Minibinder variants against an Enterococcus YokE-like protein

The target was a YokE-like PH domain-containing protein from Enterococcus.

Target sequence: MNDFKQVFSQSQQFLILQAYIDSQLSSDELMNFTLLETVDEIPVVFYSAGVMIIDPAIDLDQFTHVFFPITKLELQQNETNLTLILFDRKLQFQFSEVEETKQVAEDLIYLYSNRE

Starting binder sequence: SREADAGVRVLAEMLIEQASGHGSPLGMRTSMELASVLLRMFPSEEALVERVRRELERMVSPERAEAAMRALRRVLRRLR

The predicted pose of the binder on its target:
């Protein structure tokens, strides 16, 4: 995990993560997903089936992830901080502006609300 | 690079769906982020546009590729 951050530039990290996401999601799922990074620099993918928390590695073949199906999204906003409550975890995301944070929260709520 | 190739392929997938009327706010956000990062990896916007066109033509018919290219132009306009 830390080796991935140390070896690759931010642009490389983003693109390598996109390559992993492409290998894991179906074409239909690739239509509507977003990759966010927690305050602890953990990559998290929100998509139609749920949430994927990625554990990156130097080699793409060694990437792993944990998947959480989402039937109800539990999301809390405090100004520019967004907290996602996943069963027994809290994931925190930091943004530059309050309006951006609000827009992301609304988009995530929309992504999952029609399933319930 | 390998990473840029993967990024272009993901962007192309998203543009195809946006052009089909199946676009979403998260898909648009992701498309914009991908395009922004890829612009830094290519010598010019024109080079990126041509690479995406070639990928699209490999994936879908010429008519669908042109529709997806219109979606790409929308994404690039929004980055401004």
């Amino acid at each position: 995990m830390n080796d991935f951050k140390q070896v690759f530039s931010q642009s490389q990290q983003f693109l390598i993560l996109q390559a992993y996401i492409d290998s894991q999601l179906s074409s239909d799922e690739l239509m509507n997903f977003t990759l966010l990074e927690t305050v602890d620099e953990i990559p998290v993918v929100f998509y139609s089936a749920g949430v994927m928390i990625i554990d990156p590695a130097i080699d793409l073949d060694q990437f792993t992830h944990v998947f959480f199906p989402i039937t109800k999204l539990e999301l809390q906003q405090n100004e520019t901080n967004l907290t996602l409550i996943l069963f027994d975890r809290k994931l925190q995301f930091q943004f530059s502006e309050v309006e951006e944070t609000k827009q992301v929260a609304e988009d995530l709520i929309y992504l999952y609300s029609n399933r319930e | 690079s390998r990473e840029a190739d993967a990024g272009v392929r993901v962007l192309a997938e998203m543009l195809i769906e946006q052009a089909s009327g199946h676009g979403s706010p998260l898909g648009m956000r992701t498309s914009m982020e991908l395009a922004s990062v890829l612009l830094r990896m290519f010598p010019s916007e024109e080079a990126l546009v041509e690479r995406v066109r070639r990928e699209l033509e490999r994936m879908v018919s010429p008519e669908r590729a042109e529709a997806a290219m219109r979606a790409l132009r929308r994404v690039l306009r929004r980055l401004r």

All structures and outcomes here came from computed predictions, and none was measured.

1. The first candidate had tyrosine in place of Leu26, in the binder's second helix. Binding-wise, it was predicted to be impaired relative to the starting design. The leucine had rested against target Thr34, Asp107, Leu108 and Leu111, whereas the variant could not be placed on the target with confidence. A bulky ring with a polar tip may have fitted this partly hydrophobic patch poorly. The starting design remained the running best.

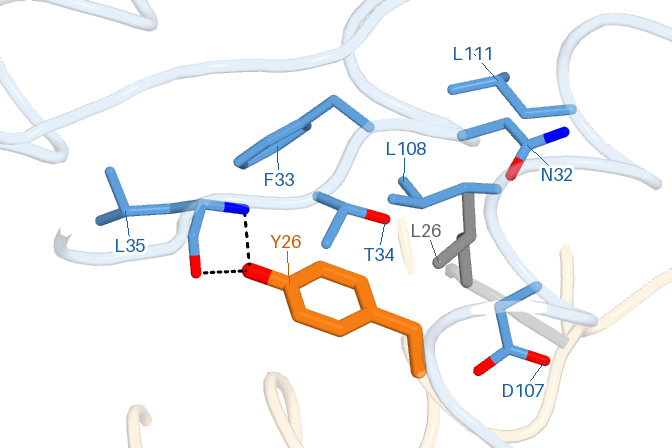
Tyrosine (orange, the new side chain) in place of binder Leu26 (gray, the old), with target residues in blue, including Thr34, Asp107, Leu108 and Leu111. These views use one predicted model apiece and draw its polar contacts as dashes; a bond that most other predictions lack is treated as absent in the text.

2. This candidate had aspartate in place of Glu13, in the binder's first helix, and threonine in place of Ser24, in the following loop. It seemed from the prediction to bind far more strongly than the running best, and both changes were carried forward. Like the serine, Thr24 hydrogen-bonded to target Asn32 and lay against it. Binder Glu13 had only grazed target Ser27, while Asp13 sat near the like charge of target Asp22. Binder Leu34 also lost contact with target Gln18. These contacts did not explain the gain, and this comparison could not separate the two changes.

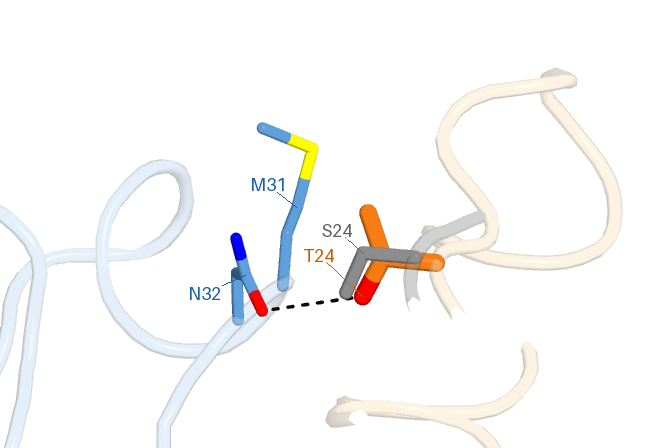
Threonine in place of binder Ser24, with target Met31 and Asn32.

3. With glutamate in place of Gly23 in the binder's loop, predicted binding to the target improved. Neither residue made a lasting target contact, but nearby binder Pro25 now leaned on target Asp107. Replacing a flexible glycine may have steadied the loop and the start of the second helix. Glu23 joined the running best.

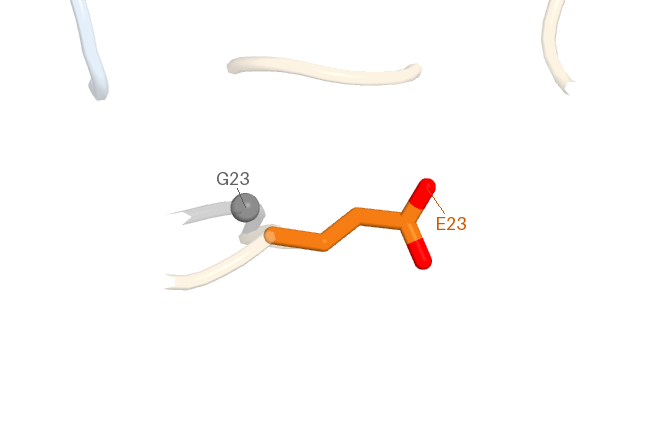
Glutamate in place of binder Gly23, with no target residue near enough to draw.

4. The binder's second helix received phenylalanine in place of Leu38 and tyrosine in place of Arg40. Predicted affinity went down sharply, and neither change was kept. Phe38 still met target Leu15, but Tyr40 only brushed target Ser11, to which the arginine had hydrogen-bonded. Elsewhere, binder Ala6, Leu26 and Leu34 gained contacts, while binder Val10 lost target Gln18. The missing hydrogen bond or the added aromatic bulk could have been responsible.

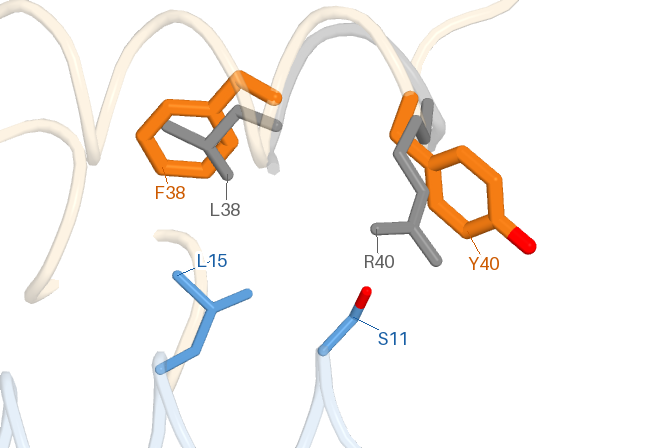
Phenylalanine in place of binder Leu38 and tyrosine in place of binder Arg40, with target Ser11 and Leu15.

5. Next came isoleucine in place of Thr30, in the binder's second helix. In modelled binding, this variant was severely impaired, and it was set aside. The threonine had lain against target Phe33 and hydrogen-bonded to its backbone, while the variant had no reliable pose. Isoleucine is similarly branched but lacks the hydroxyl, which suggested that the hydrogen bond mattered.

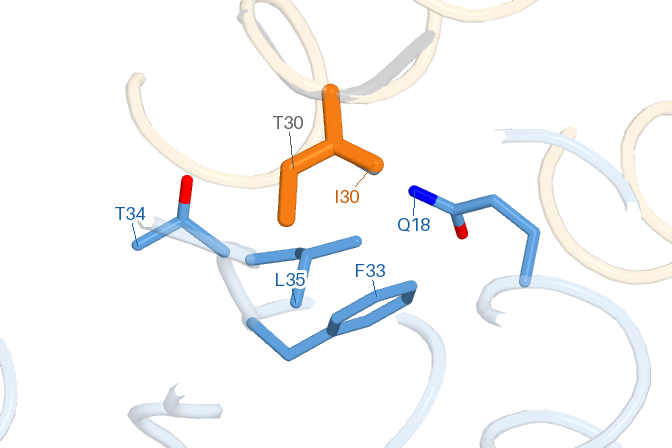
Isoleucine in place of binder Thr30, laid onto the earlier design's pose, with target Gln18, Phe33, Thr34 and Leu35.

6. This candidate combined glutamine in place of Glu17, in the binder's first helix, with isoleucine in place of Pro25 and lysine in place of Leu34, in the second. As modelled, it seemed to bind far less strongly than the running best. Glu17 had touched target Ser27 and Met31, Pro25 target Asp107, and Leu34 target Phe14. The new pose was too uncertain to read. A charge beside hydrophobic target Phe14 may have outweighed any relief of repulsion between binder Glu17 and target Asp28, but no change was isolated. All three were dropped.

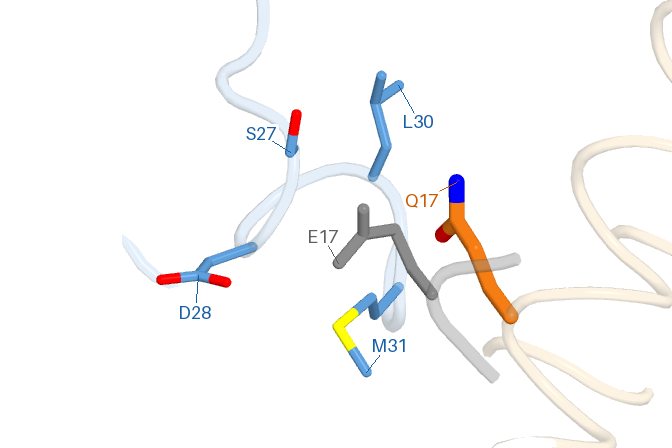
Glutamine in place of binder Glu17, with target Ser27, Asp28, Leu30 and Met31.

7. After methionine went in place of Glu3 in the binder's first helix and phenylalanine in place of Leu26 in its second, computed binding was greatly reduced. Glu3 had lain along target Gln12, Leu15 and Ile16, of which Met3 only grazed the last. Phe26 held none of the leucine's contacts with target Thr34, Asp107 and Leu111. The binder shifted, its Glu17 leaving target Met31 and its Thr24 losing the hydrogen bond to target Asn32. Either change could have displaced it, and neither was retained.

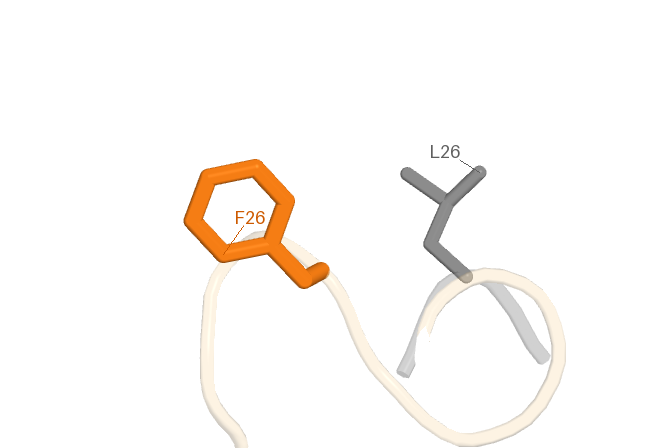
Phenylalanine in place of binder Leu26, with the old binder laid onto the new pose and no target residue near enough to draw.

8. With leucine in place of Val37, in the binder's second helix, predicted affinity fell steeply. Both side chains met target Ser11, Phe14 and Leu15, but neighboring binder Leu38 lost its contact with target Leu15. The site appeared to be sized for valine, with one extra carbon perhaps enough to prop the helix away. Val37 stayed.

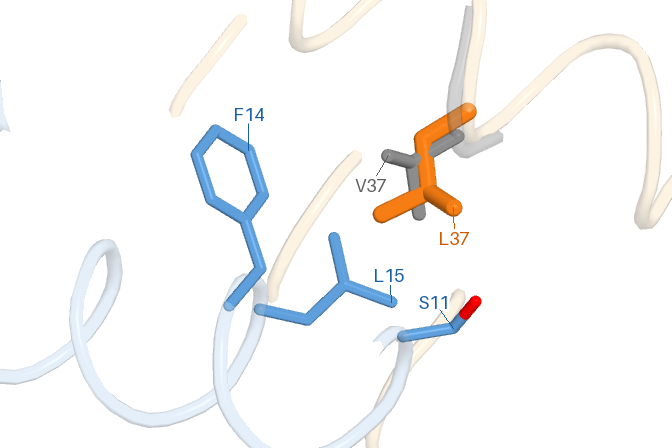
Leucine in place of binder Val37, with target Ser11, Phe14 and Leu15.

9. Serine in place of Thr24 restored the binder's original loop residue. Binding-wise, the variant was predicted to be essentially unchanged, and the running best kept Thr24. Both residues hydrogen-bonded to target Asn32 and the backbone of target Met31, and with serine, binder Leu26 also touched target Asn32. The shared hydroxyl seemed sufficient. By inference, the gain in candidate 2 owed more to binder Asp13, despite its acidic neighbor on the target.

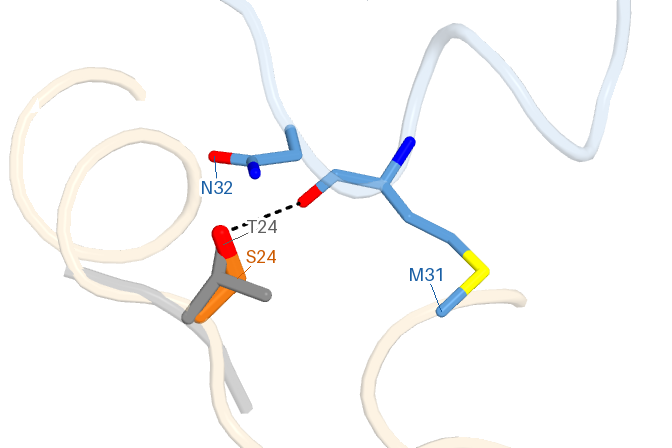
Serine in place of binder Thr24, with target Met31 and Asn32.

10. This candidate carried leucine in place of Gln18, in the binder's first helix, and tyrosine in place of Leu38, in its second. The prediction suggested much weaker binding than for the running best, so it went no further. Binder Gln18 had made no consistent target contact, whereas Leu38 had rested on target Leu15. No trustworthy pose emerged. As in candidate 4, a ring at position 38 accompanied a large loss, though again alongside another change.

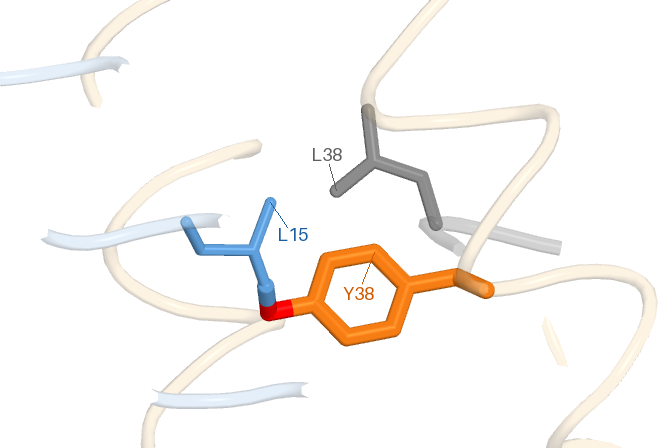
Tyrosine in place of binder Leu38, with target Leu15.

11. The changes were tryptophan in place of Asp13, in the binder's first helix, and methionine in place of Glu33 and glutamine in place of Arg40, in its second. Expected binding afterwards was heavily reduced, and none was kept. Asp13 had sat near target Asp22, Glu33 had skimmed target Phe14 and Leu35, and Arg40 had hydrogen-bonded to target Ser11. The variant's placement was uncertain, leaving tryptophan's bulk and the loss of the arginine as possible causes only.

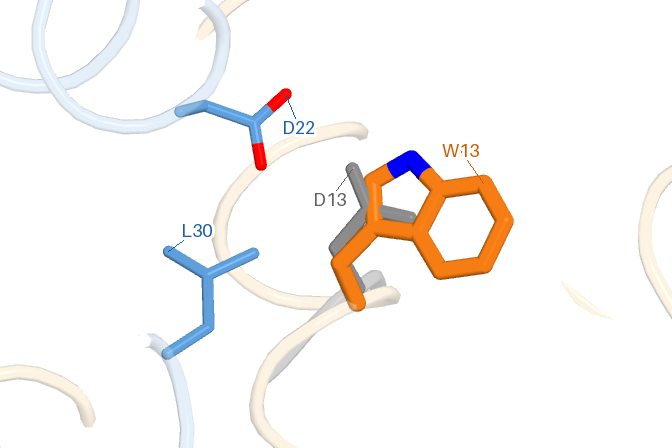
Tryptophan in place of binder Asp13, laid onto the earlier design's pose, with target Asp22 and Leu30.

12. The binder took proline in place of Glu3 in its first helix, with asparagine in place of Gly27 and lysine in place of Arg29 in its second. Predicted affinity went far down, and the running best stood. Glu3 had covered target Gln12, Leu15 and Ile16, Gly27 had lightly touched target Met31, Asn32 and Phe33, and Arg29 had formed a salt bridge with target Glu100. The variant had no dependable pose. Proline may have given up packing, or asparagine may have crowded a close approach that glycine allowed.

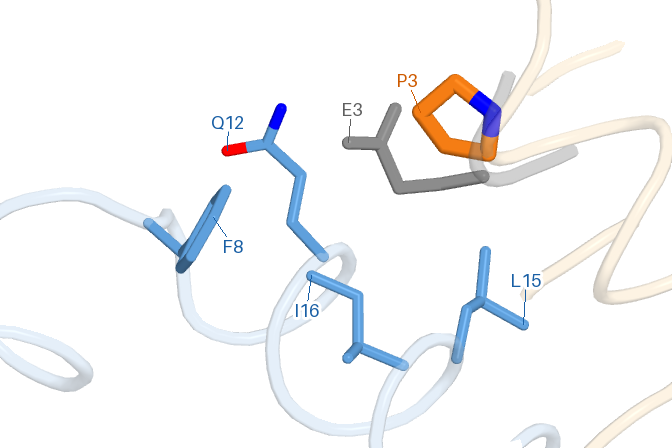
Proline in place of binder Glu3, laid onto the earlier design's pose, with target Phe8, Gln12, Leu15 and Ile16.

13. Phenylalanine in place of Glu3, near the start of the binder's first helix, was tried alone. Binding-wise, the variant was computed to be badly impaired, and it was discarded. The glutamate's fit against target Gln12, Leu15 and Ile16 gave way to an uncertain pose. Together with the methionine and proline candidates, this suggested that the position preferred a flexible, polar side chain despite its hydrophobic neighbors.

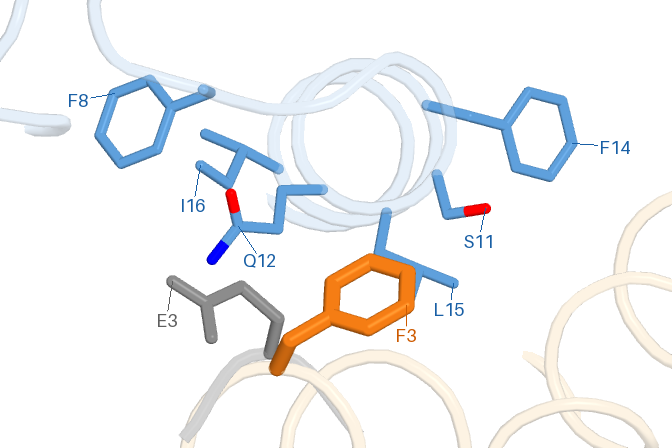
Phenylalanine in place of binder Glu3, laid onto the earlier design's pose, with target residues including Gln12, Leu15 and Ile16.

14. With valine in place of Ala4 in its first helix, the binder seemed, by prediction, to hold the target less strongly than the running best. Both residues only brushed target Leu15. Binder Glu3 gained a hydrogen bond to target Gln12 but left target Ile16, while binder Leu26 gained target Asn32 and binder Pro25 lost target Asp107. Valine favors helices less than alanine and may have nudged the interface indirectly. Ala4 was retained.

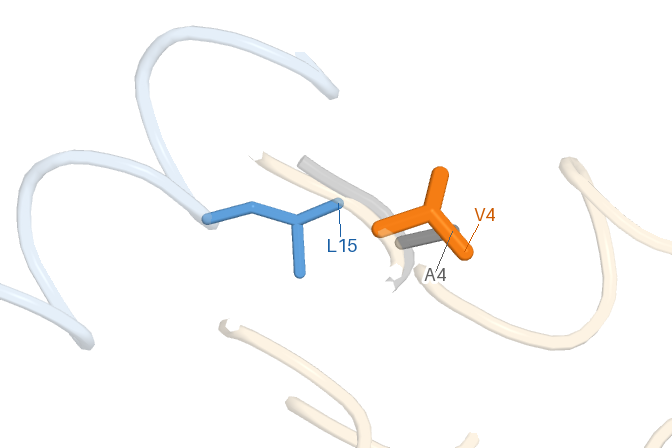
Valine in place of binder Ala4, with target Leu15.

15. With arginine in place of His22 in the binder's loop, modelled binding to the target improved, and this became the running best. Each residue only grazed target Met31, so direct contacts did not account for the gain. A longer, positively charged side chain may have been attracted to nearby target Asp28.

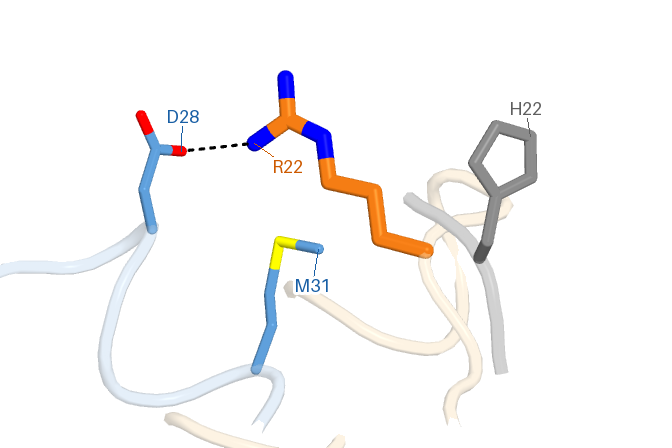
Arginine in place of binder His22, with target Asp28 and Met31.

16. This candidate had threonine in place of Val10 and glycine in place of Ala19, in the binder's first helix, and arginine in place of Thr30, in its second. Predicted affinity went up, and all three were carried forward. Thr10 kept valine's contacts with target Gln18 and Asp22 and added a hydrogen bond to the latter. Arg30 preserved the packing and backbone hydrogen bond at target Phe33 and added a bond to target Thr34. Binder position 19 had no stable contact either way.

Elsewhere, binder Asp13 settled against target Asp22, binder Gln18 reached target Met31, and binder Leu26 traded target Thr34 for Tyr110. Binder Arg29 lost its salt bridge to target Glu100. The new hydrogen bonds plausibly helped, but no single change could be credited.

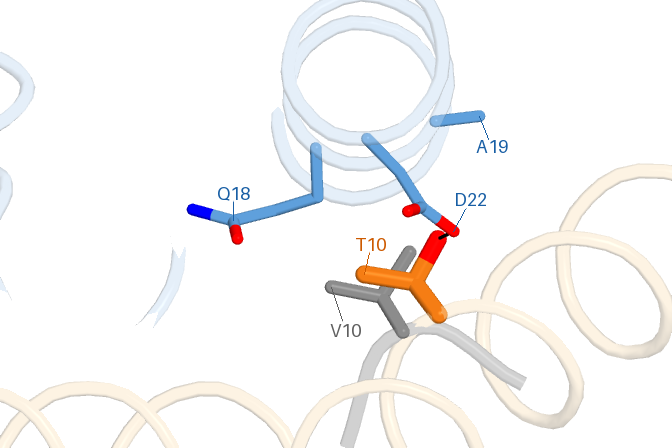
Threonine in place of binder Val10, with target Gln18, Ala19 and Asp22.

17. Tyrosine in place of Leu26, in the binder's second helix, was tried again on the new running best. In predicted binding, the variant was greatly impaired. The leucine had been nestled among target Asn32, Asp107, Tyr110 and Leu111, and tyrosine again left the pose unresolved. The phenylalanine in candidate 7 was also consistent with ring shape, more than the hydroxyl, being the difficulty. Leu26 stayed.

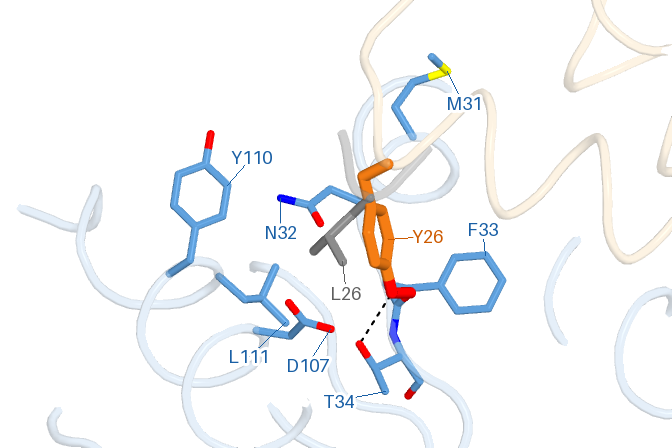
Tyrosine in place of binder Leu26, with target residues including Asn32, Asp107, Tyr110 and Leu111.

18. With lysine in place of Arg29 in the binder's second helix, the modelled variant seemed to bind about as strongly as the running best. Both residues formed a salt bridge with target Asp107, suggesting that either positive side chain would serve. The change was not carried forward.

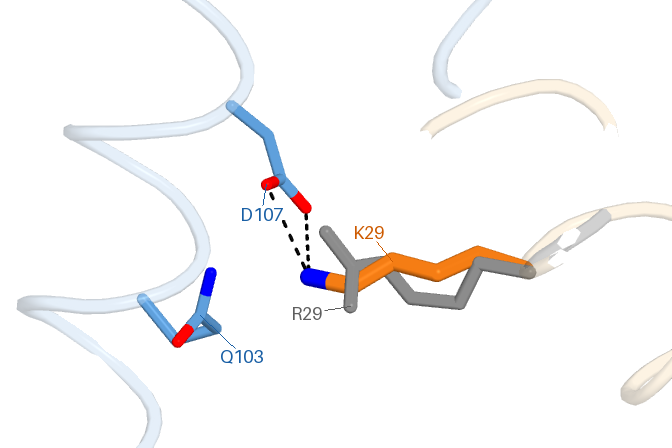
Lysine in place of binder Arg29, with target Gln103 and Asp107.

Candidate 16 was the best design overall, with predicted binding far better than that of the start.

Its sequence: SREADAGVRTLADMLIEQGSGRETPLGMRRSMELASVLLRMFPSEEALVERVRRELERMVSPERAEAAMRALRRVLRRLR

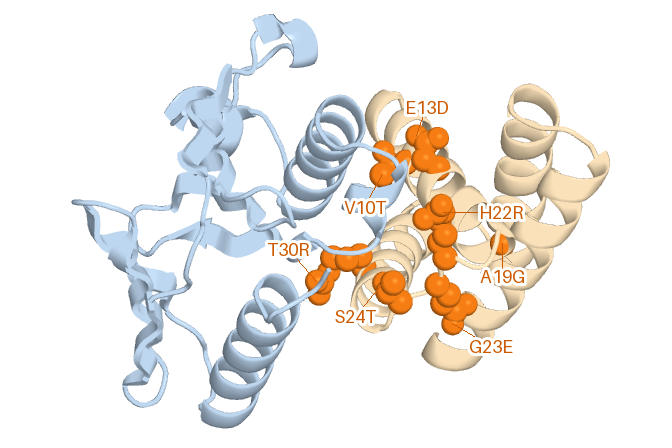
The final complex, with the target pale blue, the binder pale orange and side chains that differ from the start as orange spheres.

The predictions favored closely fitted aliphatic side chains on the target's hydrophobic patches. Binder Leu26 lay against target Tyr110 and Leu111, binder Val37 against target Phe14 and Leu15, and binder Leu38 and Met41 against target Leu15. Beside them, binder Glu3 spanned target Gln12, Leu15 and Ile16.

Along target Met31 to Thr34, they favored hydrogen bonding, with serine or threonine at binder position 24 and a donor such as arginine or threonine at 30. Binder Gly27 added a backbone-to-backbone bond with target Met31, while binder Met14 rested on target Phe33 and binder Glu17 on target Ser27 and Met31. Positive charges suited binder positions 22 and 29, which in the final model formed salt bridges with target Asp28 and Asp107, respectively. Binder Glu23 and, by inference, Asp13 were favored for less clear reasons, and Thr10, bonded to target Asp22, only as part of a combination.

The predictions argued against an aromatic ring at binder position 3 or 26, extra bulk at 4 or 37, and a purely hydrophobic side chain at 30. Rings at 38 and replacement of binder Gly27, Leu34 or Arg40 also warranted caution, although those were tried only alongside other changes.